Biochemist: The target is a Zn-ribbon domain-containing OB-fold protein from unclassified Blastomonas, and the sequence shown may be one domain of it.
Target sequence: MSAFQKALELGRIDLPCCNGCGRFHAPARLACPHCGATALQNRELRTTGTVLATTRVYRAPDEYHRSLVPYTLVLVAMDDDVILMGHTPEDAAIGDRLAAAPSGSQGAWHVQFRSLNDD
Starting binder sequence: GEKERKLLRLMIALAFSVQAEENGFSIEGEDLSKEEIKKLIEGMEKFLKKNPNSPFAPIIEDALEKLKNDPEKVKIFYFEDESIDRNIEALN

Predicted starting complex, target first:
Amino acid sequence: MSAFQKALELGRIDLPCCNGCGRFHAPARLACPHCGATALQNRELRTTGTVLATTRVYRAPDEYHRSLVPYTLVLVAMDDDVILMGHTPEDAAIGDRLAAAPSGSQGAWHVQFRSLNDD
Amino acid sequence: GEKERKLLRLMIALAFSVQAEENGFSIEGEDLSKEEIKKLIEGMEKFLKKNPNSPFAPIIEDALEKLKNDPEKVKIFYFEDESIDRNIEALN
Repeated sequence: MSAFQKALELGRIDLPCCNGCGRFHAPARLACPHCGATALQNRELRTTGTVLATTRVYRAPDEYHRSLVPYTLVLVAMDDDVILMGHTPEDAAIGDRLAAAPSGSQGAWHVQFRSLNDD
Repeated sequence: GEKERKLLRLMIALAFSVQAEENGFSIEGEDLSKEEIKKLIEGMEKFLKKNPNSPFAPIIEDALEKLKNDPEKVKIFYFEDESIDRNIEALN
């Protein structure tokens, strides 16, 4: 199980972060794609971002994912300047502000995005 | 034109497919033909050259890398066509 998946089970969203330039990246790499440094550390990502792209899924090959369809996938430009994917139970539009949280159960953890409540 | 829009649609769908697989989502899909692979590589390279600062550039780069290094392992997943079309409008 990847470090990303392990963190989700613990209630965190972690991504690799470069100790040299401070930028996050995904997926995990041997060297920072921004500055080339090799000193990398997983750090907790801020949860907010802006929807970059959306799509809907109607077809899944296994029983668990078939129980979820139809669902919306979102690609979110996170405030920490990295793209993160998750699903949402809500109608999401490009440009919407959403917040990420871990969602799932043992063996099937994913990122879920929900709208920010502003009241 | 129509051929350019069809290629953009395919590029977005592949980028979503690569990201979905990396993030553990299981979706039905299909293999790419040799012709599709060639067109996608050319189109993604052209997109990145023309649009180096696009917010889509990182996910296009990731998909392109996988397609070049291991095209036989890359699948394109089935998504709703109309939802893909909305993303084309946002590219501009």
Structures and effects alike are computed from modelled interfaces, not measured by experiment. Round one is E28G. The binder's E28 lies in the loop after its first helix, where it pairs backbone to backbone with the target's R59 and also forms a salt bridge with it. What does glycine do there?

Structural biologist: The replacement is expected to help, and E28G becomes the incumbent. G28 gives up the pairing and the salt bridge, keeping only slight contact with the target's P61. Nearby, binder residues F25, S26 and Y78 each lose some packing, while F16 gains contact with L73. On balance these contacts don't explain the gain; glycine's flexibility may let the loop settle better, but that is a guess.

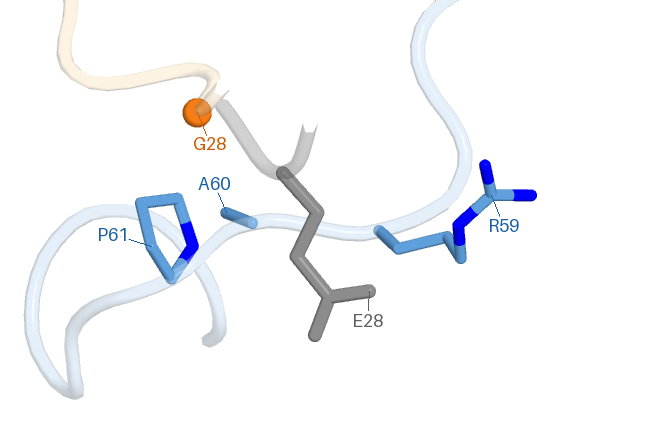
Close-up of E28G, with the old side chain in gray, the new one in orange and the target's R59, A60 and P61 in blue. Throughout, dashed lines are the polar contacts of just the one model drawn; a bond that most other predictions lack is treated as absent in the text.

Biochemist: Now A90L, in the binder's last helix. A90 makes only light contact with the target's I94. Does a bigger greasy side chain do more?

Structural biologist: It scores below the incumbent, so A90 stays. L90 does pack on I94, and S26 picks up a hydrogen bond to the target's D62. In exchange, S26 loses its packing on H65 and S83 loses its packing on T55. The extra bulk may be disturbing neighbors that already fit.

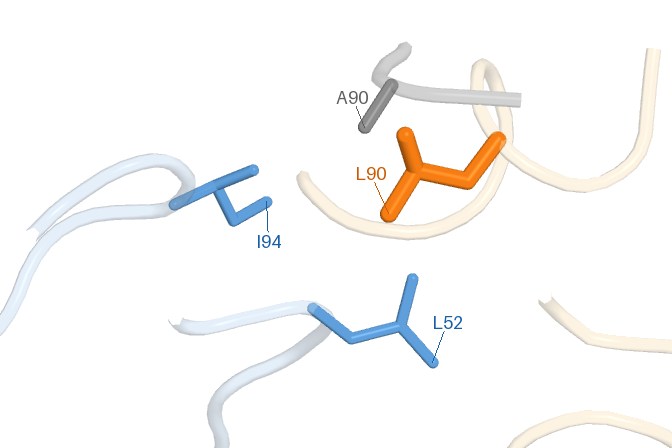
Close-up of A90L beside the target's L52 and I94.

Biochemist: Next is F79H. F79 sits in the loop before the last helix, with its ring against the target's T55 and L73. Histidine is still aromatic, but smaller and more polar.

Structural biologist: Predicted affinity falls, and F79 is kept. H79 still packs on T55 and adds a hydrogen bond to it, but contact with L73 is gone. S26 also trades its backbone hydrogen bond to H65 for packing on P61. A likely reason is that a polar ring suits greasy L73 less well than phenylalanine does.

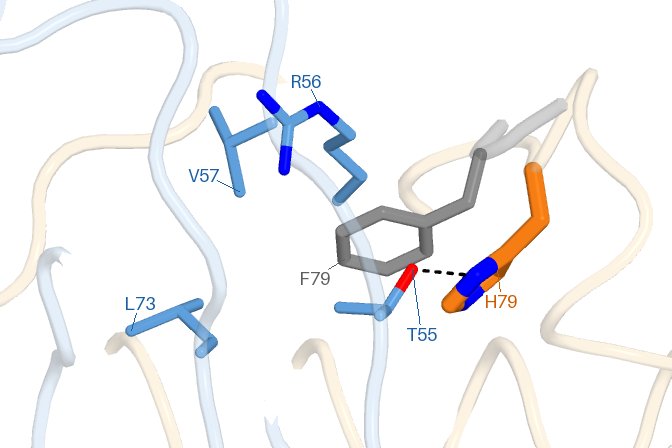
Close-up of F79H beside the target's T55, R56, V57 and L73.

Biochemist: F77L is in the same loop. F77 packs on the target's R59. Can leucine, greasy but without a ring, stand in?

Structural biologist: This one is predicted to diminish binding badly, and the incumbent stands. The whole modelled pose shifts, leaving L77 against I83 instead of R59. Q19 loses M85, F25 loses H87, and S26 loses its backbone hydrogen bond to H65. Leucine probably can't replace the larger aromatic side chain beside R59, though with so much moving, the cause is hard to pin down.

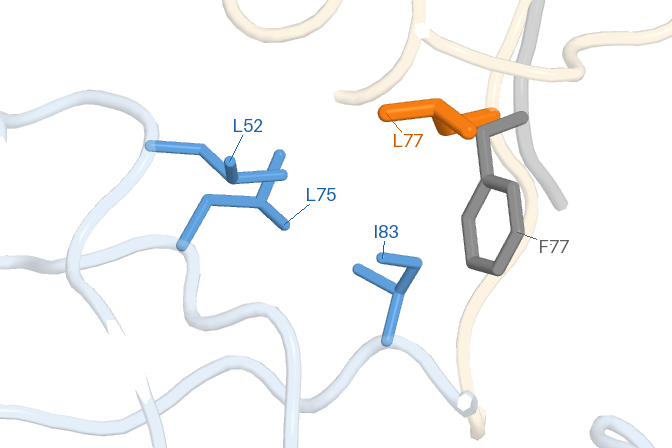
Close-up of F77L beside the target's L52, L75 and I83, with the old binder laid onto the new pose.

Biochemist: What about G1S, at the very start of the binder chain, where G1 has no steady contact with the target?

Structural biologist: Predicted affinity is essentially unchanged, and G1 is retained. S1 finds no steady contact either, which fits a position away from the interface. The model does lose the backbone hydrogen bond from S26 to H65, yet the prediction hardly moves.

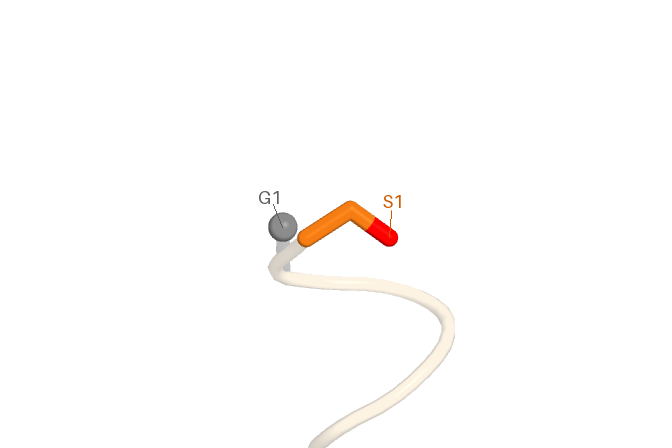
Close-up of G1S, where no target residue is close enough to be drawn.

Biochemist: F25A returns us to the loop after the first helix. F25 reaches the target's L73, M85, G86, H87 and H110. What remains if the ring is cut back to a methyl group?

Structural biologist: Predicted affinity drops sharply, and F25 stays. The model no longer places the binder reliably, so there are no new contacts to interpret. Alanine is presumably far too small to fill the space the ring occupies.

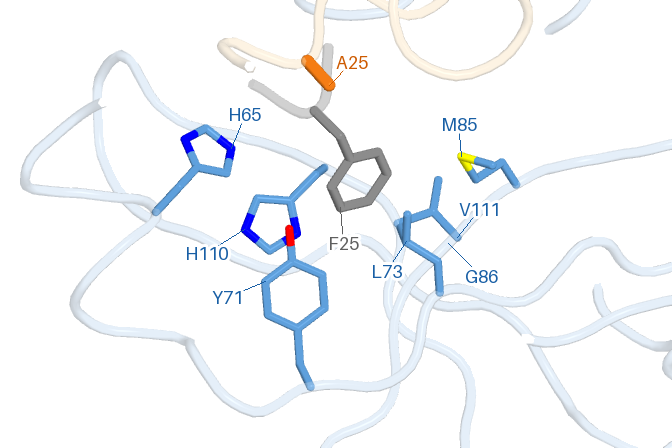
Close-up of F25A, laid onto the earlier design's pose, with the target's H65, Y71, L73, M85, G86, H110 and V111.

Biochemist: Then E65D, in the third helix. E65 forms a salt bridge with the target's R29. Aspartate has the same charge on a shorter side chain.

Structural biologist: It scores level with the incumbent, so E65 is kept. D65 makes no steady contact, probably because it is too short to reach R29. Since losing the salt bridge costs so little in the prediction, that bridge seems to be a minor contributor here.

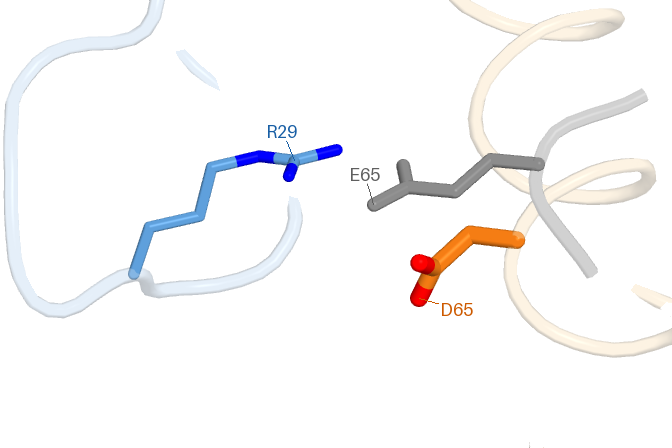
Close-up of E65D beside the target's R29.

Biochemist: P55V comes next. P55 sits in the loop just ahead of the third helix and packs on the target's L52. Valine is greasy too.

Structural biologist: It is expected to hurt, and severely; P55 remains. The modelled binder loses any dependable placement, so valine's contacts can't be read. Packing on L52 alone hardly accounts for such a large effect. Proline's rigidity may matter more, by holding the loop in shape.

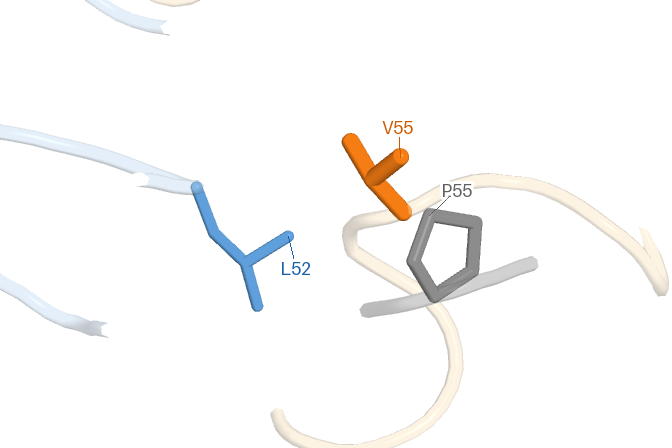
Close-up of P55V beside the target's L52.

Biochemist: The next round makes several replacements at once: Q19F, I27A and N87L. Q19 packs on the target's L75 and M85. I27 makes light contact with V57, R59, P61, Y71 and L73. N87 packs on A53 and hydrogen-bonds through its side chain to the backbone of T54.

Structural biologist: Together they score far below the incumbent, and none is carried forward. The model gives no trustworthy pose, so none of these residues has contacts that can be compared. Leucine can't make N87's side-chain hydrogen bond, which may contribute, but this round can't divide the blame.

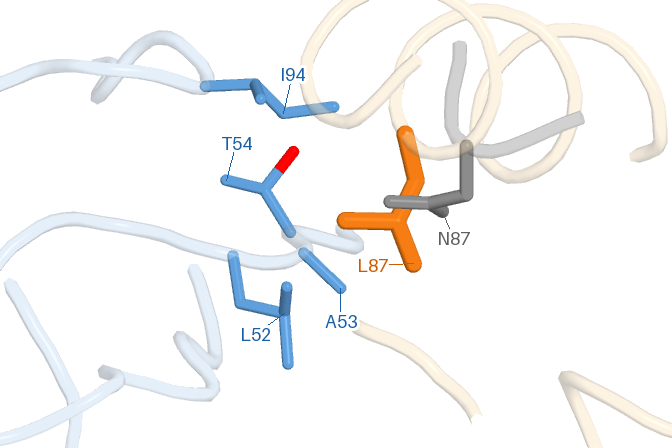
Close-up of N87L, laid onto the earlier design's pose, with the target's L52, A53, T54 and I94.

Biochemist: Back to position 55, now with P55M. Methionine is long, flexible and greasy. Can it hold on to L52?

Structural biologist: It does hold on to L52, yet predicted affinity falls steeply, and P55 stays. Elsewhere, F16 loses L73 and F56 loses L52. As with valine, the loss of proline's rigidity is a plausible reason, since here the direct contact survives and the design still suffers.

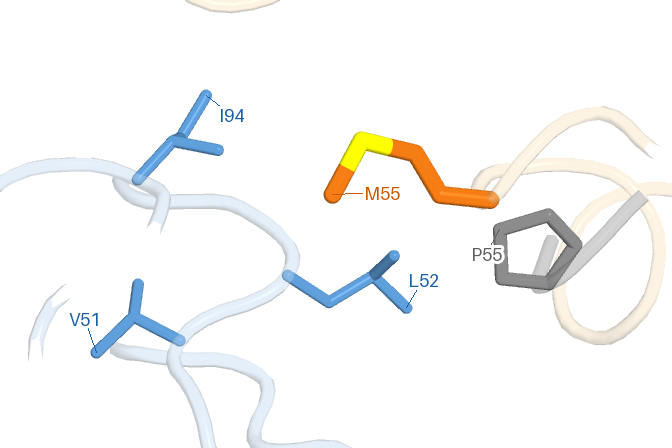
Close-up of P55M beside the target's V51, L52 and I94.

Biochemist: N87M tests position 87 by itself. Methionine could keep the packing on A53 but not the side-chain hydrogen bond to T54's backbone.

Structural biologist: That is what the model shows, and the replacement is predicted to diminish binding greatly. N87 is kept. F16 also loses T54, F56 loses A53, and E80 loses Y58. The missing hydrogen bond is the likeliest reason, because methionine has no group to replace it.

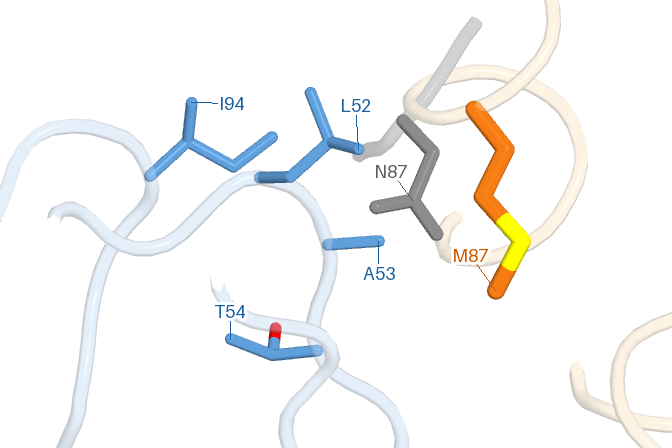
Close-up of N87M beside the target's L52, A53, T54 and I94.

Biochemist: F16E is in the first helix. F16 packs among the target's A53, T54, T55, L73, L75 and M85. How does a negative charge fare there?

Structural biologist: Very poorly, by the prediction: it scores far below the incumbent, which keeps F16. E16 makes a hydrogen bond to T55 and still packs on L75, but the rest of that packing goes. S26 also loses its contacts with H65. A charged side chain is probably costly to bury among greasy neighbors.

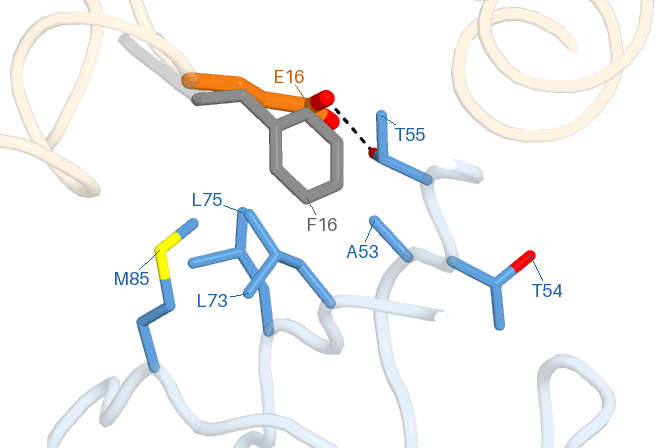
Close-up of F16E beside the target's A53, T54, T55, L73, L75 and M85.

Biochemist: F56Y is at the start of the third helix, where F56 packs on the target's L52 and A53. Tyrosine keeps the ring and adds a hydroxyl.

Structural biologist: Predicted affinity barely changes, so F56 is retained. Y56 stays on L52 and its side chain gains a hydrogen bond to that residue's backbone, while contact with A53 is lost. S26 again loses its contacts with H65. The new hydrogen bond may roughly offset what is lost.

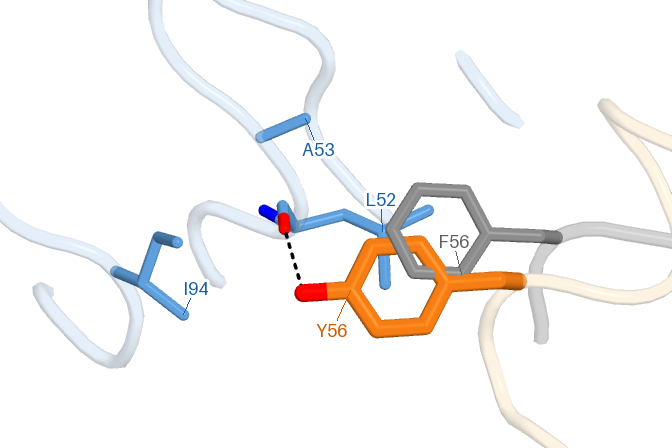
Close-up of F56Y beside the target's L52, A53 and I94.

Biochemist: Another combined round: E21K, I27L and F56M. E21 has no steady target contact, I27 has only light ones, and F56 packs on L52 and A53.

Structural biologist: The set is predicted to boost binding, and all of it joins the incumbent. L27 now packs firmly on the target's V57 and L73. M56 keeps L52 but gives up A53, and K21 still has no steady contact. The better-seated leucine is the clearest gain, but the replacements came together, so none can claim the credit alone.

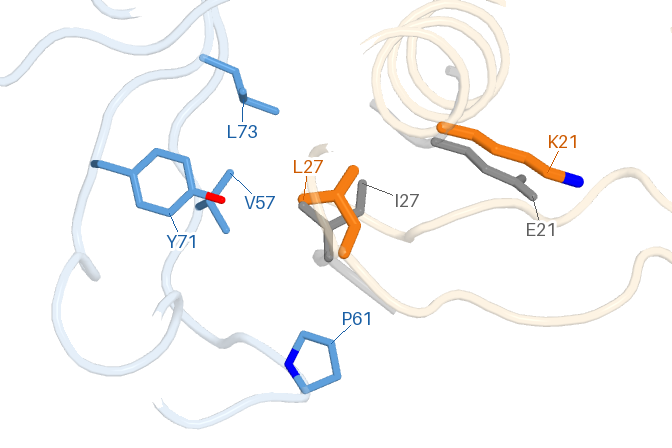
Close-up of I27L and E21K beside the target's V57, P61, Y71 and L73.

Biochemist: F25I revisits the ring against L73, M85, G86, H87 and H110. Isoleucine is much bulkier than alanine. Is greasy bulk enough?

Structural biologist: Apparently not: predicted affinity falls heavily, and F25 stays. The model again fails to settle on a dependable pose. Along with the alanine result, this suggests the site needs the size and shape of an aromatic ring.

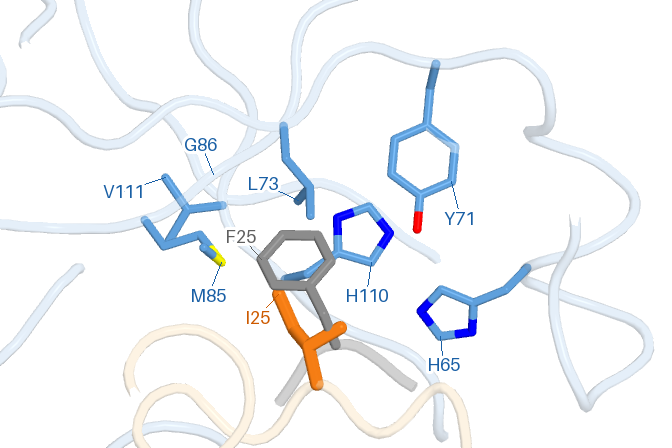
Close-up of F25I, laid onto the earlier design's pose, with the target's H65, Y71, L73, M85, G86, H110 and V111.

Biochemist: Next, L8K, L27P and I59V together. L8 lies in the first helix without steady target contact, L27 packs on V57 and L73, and I59 packs on I83 from the third helix.

Structural biologist: The combination is expected to hurt badly, and none of it is adopted. P27 is left with slight contact to P61, while V59 still packs on I83 and K8 touches nothing steadily. E80 and S83 even gain hydrogen bonds around T55 and R56. Losing leucine's packing at 27 is the visible cost, but the round doesn't isolate it.

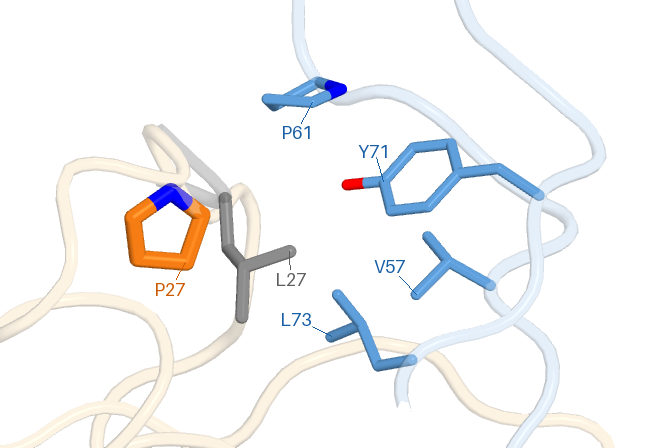
Close-up of L27P beside the target's V57, P61, Y71 and L73.

Biochemist: And F25L, L27S and N87T together? These touch the ring site, the leucine on V57 and L73, and the asparagine bonded to T54's backbone.

Structural biologist: They score far below the incumbent, which is unchanged. No reliable pose emerges, so the new side chains have no contacts to compare. Serine is small and polar for a greasy spot, which may add to the harm, but the shares can't be separated.

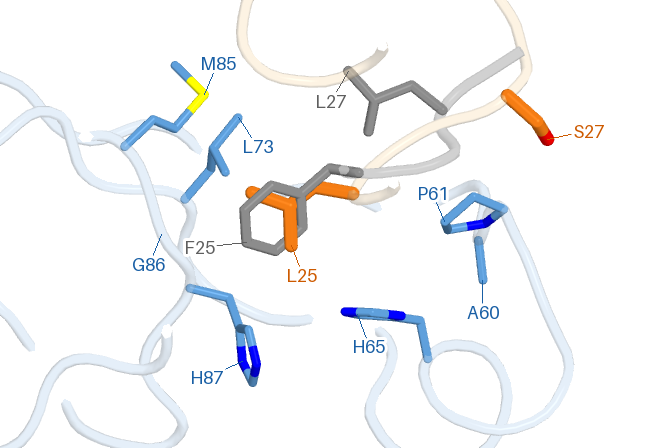
Close-up of F25L and L27S beside the target's A60, P61, H65, L73, M85, G86 and H87.

Biochemist: E22L is in the first helix. E22 only grazes the target's P27. What does a greasy side chain find there?

Structural biologist: It finds F4 of the target, and predicted affinity rises, so E22L joins the incumbent. F16 also gains V74, and Q19 gains packing on L84 and a side-chain hydrogen bond to the backbone of I83. Leucine is probably a better match than a charged glutamate for greasy F4.

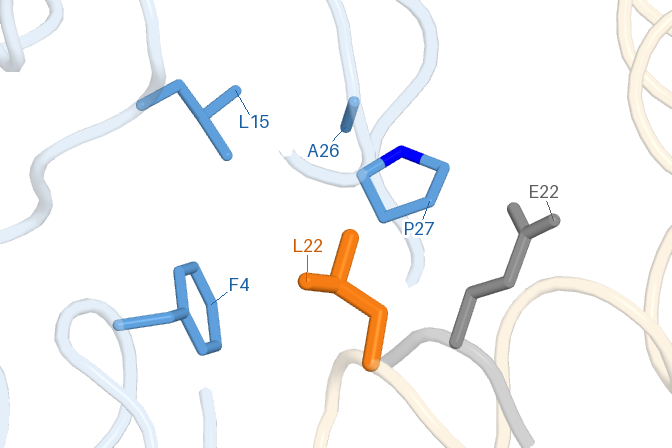
Close-up of E22L beside the target's F4, L15, A26 and P27.

Biochemist: Then F16Y. Phenylalanine here packs on A53, T54, T55, L73, V74, L75 and M85. Tyrosine adds only a hydroxyl.

Structural biologist: Even so, it is predicted to diminish binding greatly, and F16 stays. Y16 gains a side-chain hydrogen bond to T55's backbone but loses T54, L73 and V74. Q19 also loses I83, and L22 loses F4. The added polar group probably sits poorly in such greasy surroundings.

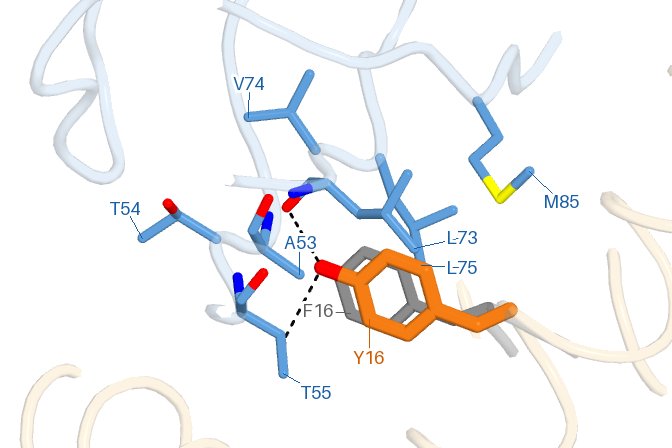
Close-up of F16Y beside the target's A53, T54, T55, L73, V74, L75 and M85.

Biochemist: So which design comes out on top overall?

Structural biologist: The incumbent after E22L, which carries E28G, E21K, I27L, F56M and E22L. It is predicted to bind far better than the starting design.
Final binder sequence: GEKERKLLRLMIALAFSVQAKLNGFSLGGEDLSKEEIKKLIEGMEKFLKKNPNSPMAPIIEDALEKLKNDPEKVKIFYFEDESIDRNIEALN

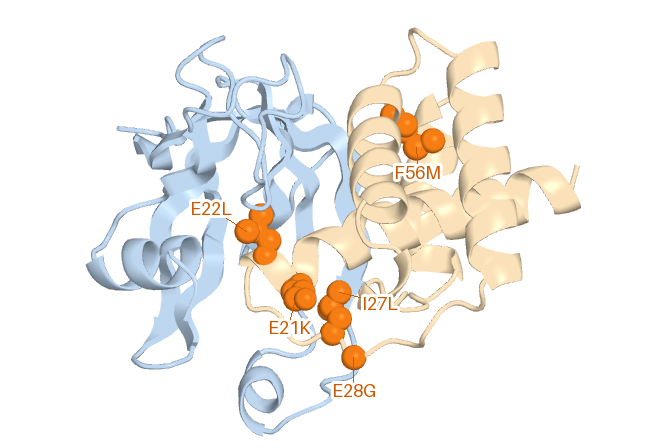
The whole final complex, with the target in pale blue, the binder in pale orange and the side chains that differ from the start as orange spheres.

Biochemist: What does this target want from a binder?

Structural biologist: The predictions favor a greasy, aromatic core. At 16 they favor phenylalanine, set among A53, T55, L73, L75 and M85; both a charge and a mere hydroxyl hurt. At 25 they favor phenylalanine again, since alanine and isoleucine each fail alone, and leucine fails in company. F79 outscores histidine, and F77 outscores leucine.

Biochemist: And around that core?

Structural biologist: Leucine at 22 is favored for reaching F4. Leucine at 27 looks good against V57 and L73, though it was never tested alone. At 87, asparagine's side-chain hydrogen bond to T54's backbone looks valuable: methionine hurts by itself, while leucine and threonine appear only in losing combinations. Proline is favored at 55, probably for its rigidity, and glycine at 28, for reasons the contacts leave open.

Biochemist: Where is there freedom, and what should be avoided?

Structural biologist: Position 1 tolerates serine, 65 tolerates aspartate despite the lost salt bridge, and 56 accepts tyrosine, with methionine present in a winning set. What to avoid is polarity or charge at 16, a shrunken or ringless side chain at 25, extra bulk at 90, and any trade of N87 or P55 for simple greasiness. A new contact is not a gain in itself: L90 reaches I94 and Y16 gains a hydrogen bond, yet both are predicted to weaken binding.